Tuning a minibinder against an Actinomadura membrane protein

An arginine on one strand of the target stood out in this site, with serine, methionine, glutamine and glutamate side chains from a single binder helix gathered around it. The target was the TIGR04222 domain-containing membrane protein from Actinomadura, possibly just one domain of it, and the binder was a helical design of 93 residues. All structures and effects described here came from computational predictions of the interface, and none was measured.

Target sequence: MGELSTYEIAFLCGGPRRVAQTALLALVEGRRVRVSRTHRVEAVRARPDAPAQAAPDDPLQAALLERVPGTGTMLGPLLAAVAETPELQEIAAALRERGLLRGASRPTRKGKAARRGLAESPVTTDLARLAALGPEAVEDARMREILGTDDPKPIKLPRTKHRGNNLEASNLPDSQYNSF

Starting binder: MSEEEEISEEDKDLLYRILKILADAIEAGAPKEEVEKIYILKNSIPMEAVPDNDPLDELMDKASFLMQNFEEGNPKYGVDELKKIIEKYKKSR

Structure prediction before any mutation:
Amino acid sequence: MGELSTYEIAFLCGGPRRVAQTALLALVEGRRVRVSRTHRVEAVRARPDAPAQAAPDDPLQAALLERVPGTGTMLGPLLAAVAETPELQEIAAALRERGLLRGASRPTRKGKAARRGLAESPVTTDLARLAALGPEAVEDARMREILGTDDPKPIKLPRTKHRGNNLEASNLPDSQYNSF
Amino acid sequence: MSEEEEISEEDKDLLYRILKILADAIEAGAPKEEVEKIYILKNSIPMEAVPDNDPLDELMDKASFLMQNFEEGNPKYGVDELKKIIEKYKKSR
């Protein structure tokens, strides 16, 4: 299946989440987003005196960028939101037209055969490795770890007096910060 | 990386200042809106090509960690670490 796009490969091999991860990695490699080791996603901004940034390479990348607020957002919710976009659903539709998917995300018999062939194809870039083989195949160790793990859980601090702590009665500037 | 684009020393200095102001504001209990405006200011500094293991990458990771903890209601968790990393890299210049 040398004619499948990278996103079609990602969808067929790993579903909607794999497609969203692939679009994210493309934006990271294009220096359009940055993802921290704690899974915070932020848009990279062009310098005011530098050439304008190129438009995103495709509509899915654009849809992803639209969902990154100025203060950033967590990777898990971002990938979930991107997975529901019309731009991603067009990838599924293209696979259905090829006879490789049925319904929302189930591969057909032809689709399963194509997926097996793609798993054996040579891959030379991290985008291709991610799309066909998943996060564990990514050679960039930073991105492999980020894409292969869940978002960190919130830190729980000990609270021994919370029952009697009236947060609404507090007039401290950071009263909402002390609730955890 | 010497012949490729590099973040200028002036931009590095500005980044260190912005992140110090961020850490100080969080430590002082500044309002959420003020913290967010400071955090967004770092996005005005262009991020050039940053090699693996570059100190700026670690610095940005620690800033993101602090901001995540701030949003999750643990604002002081990460302040000391960010300040230590800033000082480490200022001294290594």

That arginine, target R40, faced binder helix 4, as did target R37 and R142. Binder helix 2 lay against target E42, G70 and T71. Each variant was built on the running best and compared with it.

1. M67F, in binder helix 4, was predicted to be neutral. Methionine had rested against target R40, and phenylalanine kept that contact while also reaching target T71. The binder shifted, and its E48 gained a backbone hydrogen bond with target R31. The added contacts brought no net benefit, so M67 stayed.

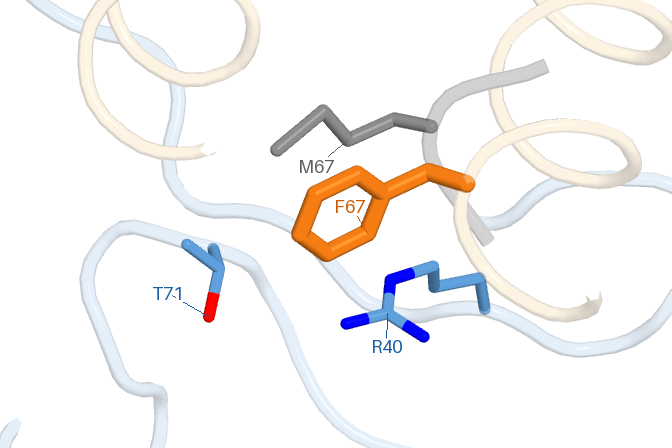
Binder change M67F beside target R40 and T71, with the old side chain in gray, the new one in orange and target residues in blue. Throughout, dashed lines are the polar contacts of just the one model drawn; the text follows the consensus of the predictions, so the two can differ.

2. V50I, in binder helix 3, came out level with the running best and was not kept. Both side chains only grazed target R31, so the extra carbon probably had little to engage.

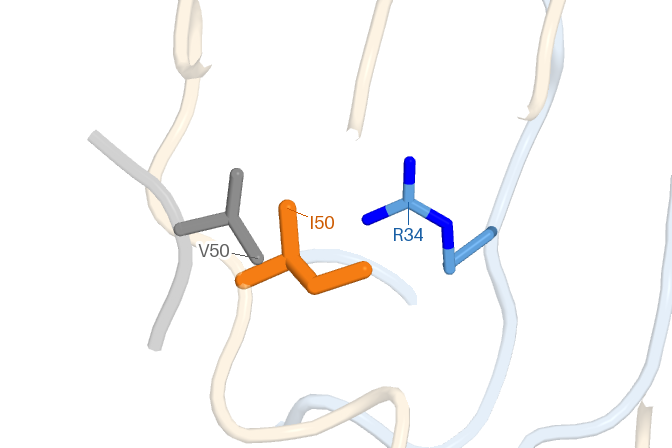
V50I near target R34, with the old binder superimposed on the new pose.

3. K42Q, in binder helix 2, underperformed in silico. The lysine's salt bridge with target E42 became a hydrogen bond from an uncharged amide. The binder moved, and its I40 and N43 picked up contacts with target R45, but these apparently could not make up for the lost charge pairing.

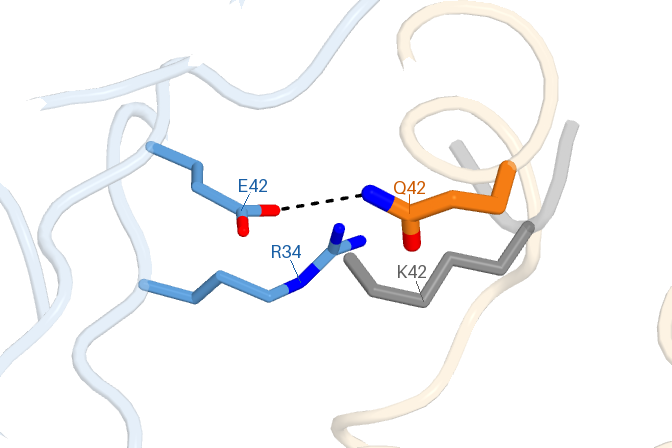
K42Q with target R34 and E42.

4. N43D, also in binder helix 2, came out far behind in the prediction. Asparagine had hydrogen-bonded to the backbone of target G70, whereas the variant could not be placed reliably on the target. Aspartate lacks the amide's hydrogen-bond donor and would add negative charge near target E42, though either explanation remained a guess without a dependable structure.

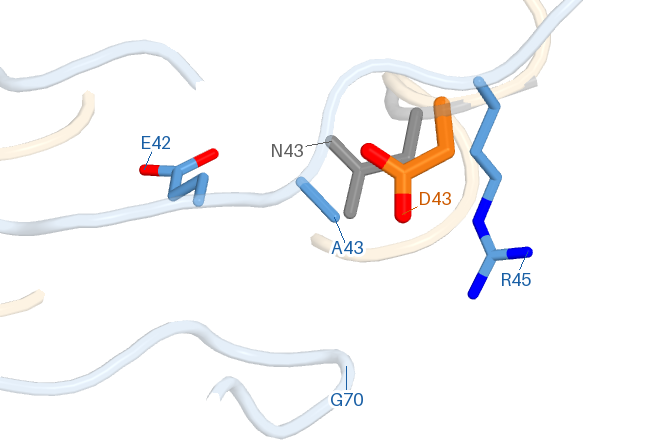
N43D overlaid on the earlier design's pose, with target E42, A43, R45 and G70.

5. E71A, in binder helix 4, was predicted to be deleterious. Glutamate had formed a salt bridge with target R40, while alanine made no lasting contact. Binder M67 also lost its packing against that arginine, suggesting that the acid had helped hold it in place.

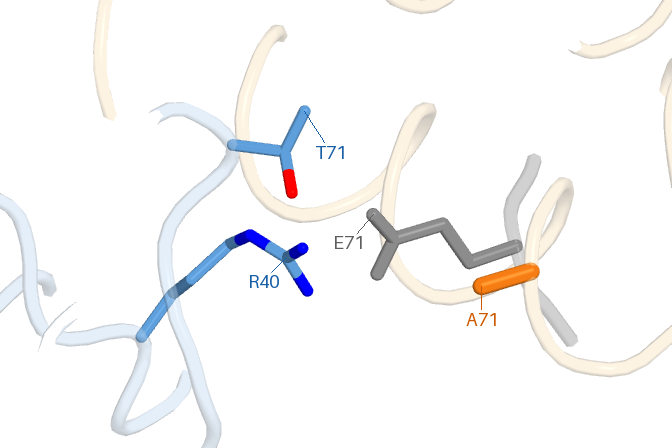
E71A with target R40 and T71.

6. P51M in binder helix 3 and F65L in helix 4, made together, came out far ahead in the prediction. Proline had made no consistent contact, but methionine lay against target R31 and R34, whose long side chains offer nonpolar surface as well as charge. Leucine kept the phenylalanine's contact with target T38 and gave up target I155. As the binder repositioned, its D52 moved away from the like-charged target D140 and formed a salt bridge with target R31, while its N43 lost the bond to target G70. Better packing and charge matching along helix 3 plausibly explained the gain, but neither change was tested alone. This variant became the running best.

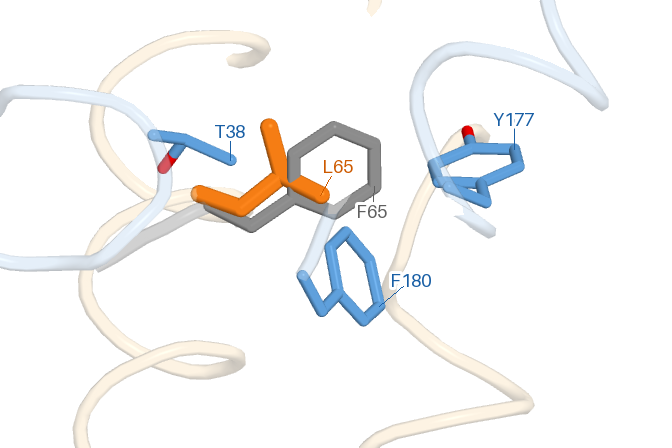
F65L with target T38, Y177 and F180, the old binder superimposed on the new pose.

7. E48K and M51Y, both in binder helix 3, together underperformed in silico. Lysine touched target R31 as glutamate had, and tyrosine kept target R31 but lost target R34. The pose changed, restoring the bond from binder N43 to target G70 and pairing binder D57 with target R37. A positive charge beside an arginine, a rigid ring replacing a flexible chain, or both could have caused the setback.

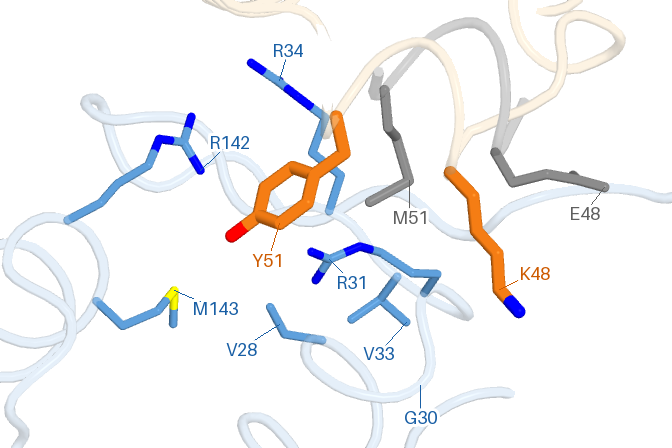
M51Y and E48K with target V28, G30, R31, V33, R34, R142 and M143.

8. K42R, in binder helix 2, was predicted to be beneficial. Arginine preserved the salt bridge with target E42 and added a hydrogen bond to the backbone of target G70. Elsewhere, binder S64 gained a hydrogen bond to target R34. Taken with K42Q, this suggested that the position favored a positive charge, with the broad guanidinium group able to serve the acid and the loop at once. The change joined P51M and F65L in the running best.

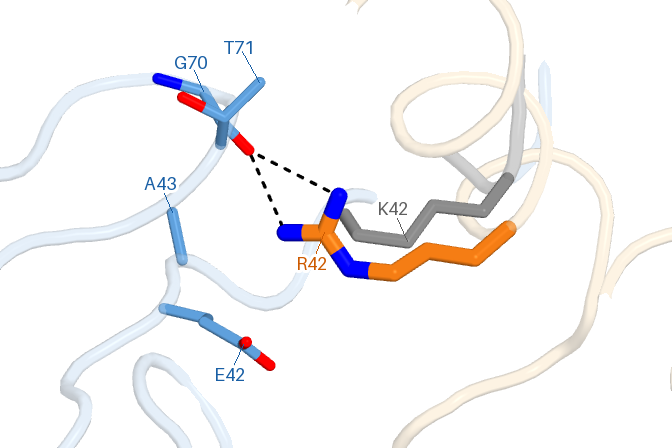
K42R with target E42, A43, G70 and T71.

9. M47I, in binder helix 3, fell far behind in the prediction. Methionine had leaned on target V44, and isoleucine touched both that residue and target R34. Binder D57 gained a salt bridge with target R37, but binder R42, M51 and S64 lost their contacts with target G70, R31 and R34, respectively. Isoleucine branches close to the backbone, and that bulk may have disturbed the surrounding fit.

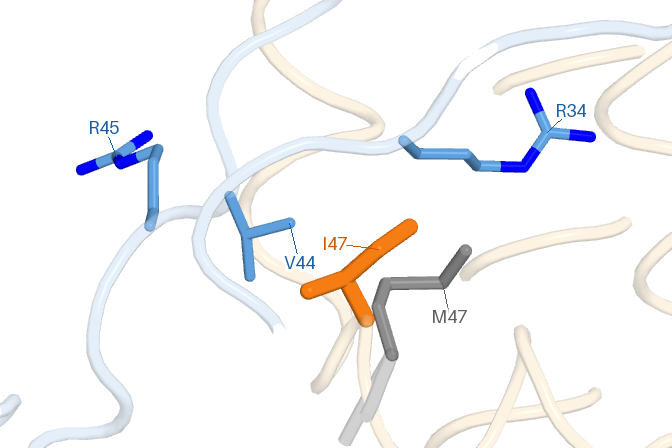
M47I with target R34, V44 and R45.

10. S64N in binder helix 4, combined with K76L in the following loop, was predicted to be neutral. Asparagine kept the serine's hydrogen bonds to target R34 and E42 and added packing against target S36. Binder position 76 had no persistent target contact in either form, and binder M51 slipped off target R31. Neither change was carried forward.

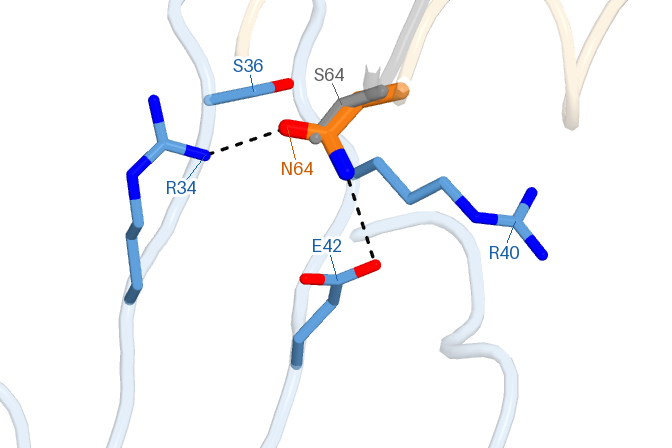
S64N with target R34, S36, R40 and E42.

11. R42L in binder helix 2 and M67Q in helix 4 underperformed by a wide margin in silico. Arginine had engaged target E42 and G70, and methionine had covered target R40, but the variant yielded no trustworthy binding arrangement. Leucine's side chain can form neither a salt bridge nor a hydrogen bond, which made it the likelier cause, although a contribution from M67Q could not be excluded.

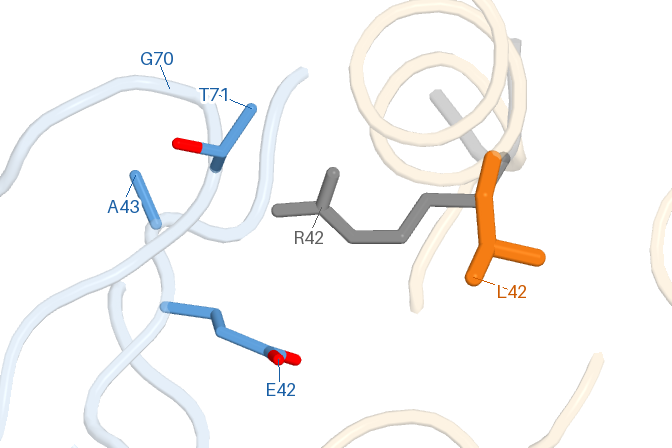
R42L overlaid on the earlier design's pose, with target E42, A43, G70 and T71.

12. D11R in binder helix 1, paired with D61E in helix 4, was predicted to be strongly deleterious. The charge reversal removed a salt bridge with target R47 and left no stable contact. The longer acid still reached target S36, R37 and R142 but lost its salt bridge with target R34. In the shifted complex, binder R42 lost its bond to target G70, binder D52 lost its pairing with target R31, and binder D57 traded a backbone hydrogen bond with target R34 for a salt bridge with target R37. Either change could have unsettled this charged network.

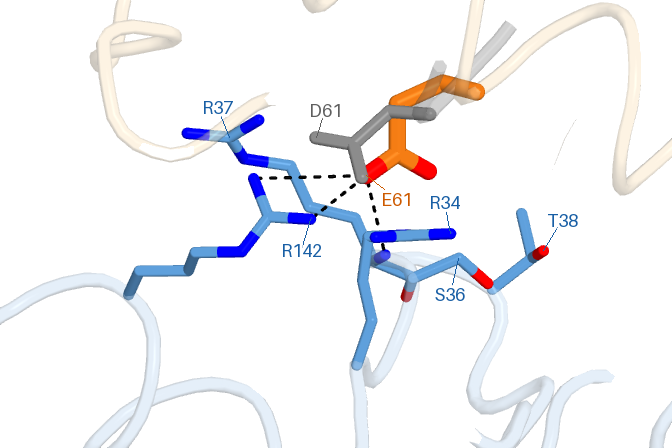
D61E with target R34, S36, R37, T38 and R142.

13. Q68S, in binder helix 4, made no appreciable difference in the prediction. Serine still hydrogen-bonded to target R40 but no longer reached target M74, so that packing seemed dispensable. The running best retained glutamine.

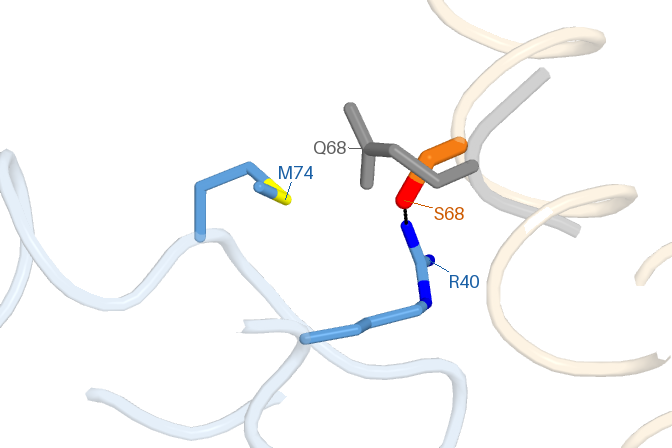
Q68S with target R40 and M74.

14. M67F, now tried in helix 4 of the updated binder, again came out level in the prediction and was not kept. The ring added target T71 to the existing contact with target R40, and binder R42 gained packing against target E42. Those gains may have been offset as binder I40 left target G70, and binder S64 and Q68 lost hydrogen bonds to target R34 and R40, respectively.

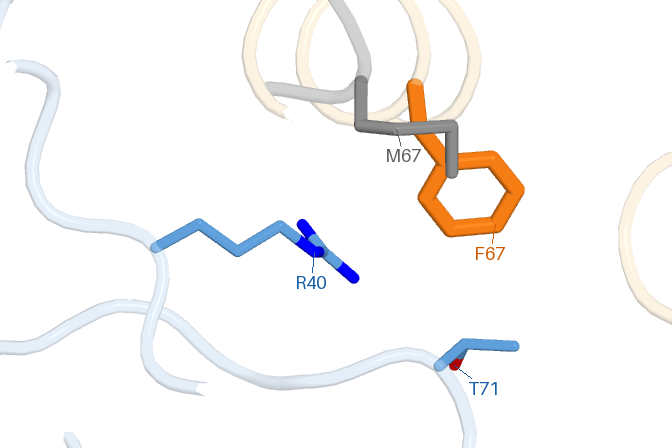
M67F with target R40 and T71.

15. G29A, in a binder loop, came out far behind in the prediction. Neither residue made sustained contact with the target, yet the binder moved and its S64 lost the hydrogen bond to target R34. Local contacts did not explain so large an effect. Glycine may have allowed a loop shape that alanine strained.

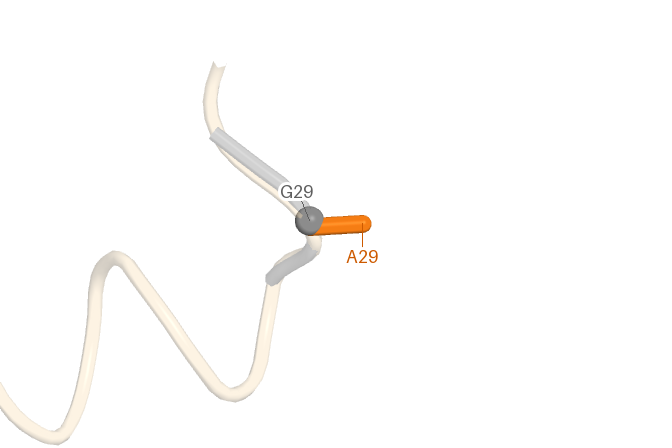
G29A with the old binder superimposed on the new pose and no target residue close enough to draw.

The best design overall carried K42R, P51M and F65L. It came out far ahead of the start in the prediction, with a confidently modelled interface.

Final binder: MSEEEEISEEDKDLLYRILKILADAIEAGAPKEEVEKIYILRNSIPMEAVMDNDPLDELMDKASLLMQNFEEGNPKYGVDELKKIIEKYKKSR

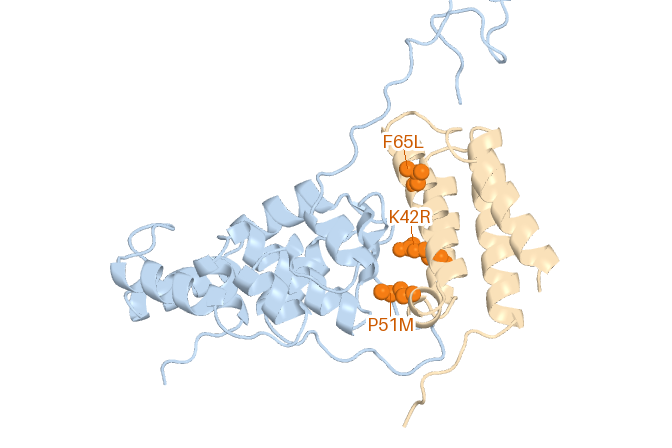
The whole final complex, with the target in pale blue, the binder in pale orange and the side chains changed by K42R, P51M and F65L as orange spheres.

Overall, the predictions favored a binder that met this target's arginines with acids: binder D52 at target R31, D57 and D61 around target R34 and R142, E71 at target R40, and D11 at target R47. Of these, only E71 was tested alone. Opposite target E42, they favored a positive residue at binder position 42, preferably arginine. Helix 3 did best with flexible methionines at binder positions 47 and 51, against target V44, R31 and R34, although M51 arrived together with L65 beside target T38. Binder positions 64 and 68 tolerated other polar side chains, and position 67 tolerated phenylalanine. The predictions disfavored removing the charge at binder position 42 or 71, placing aspartate at 43 or isoleucine at 47, and replacing the loop glycine at 29 with alanine. They also went against both paired variants that turned a binder acid facing a target arginine into a positive residue.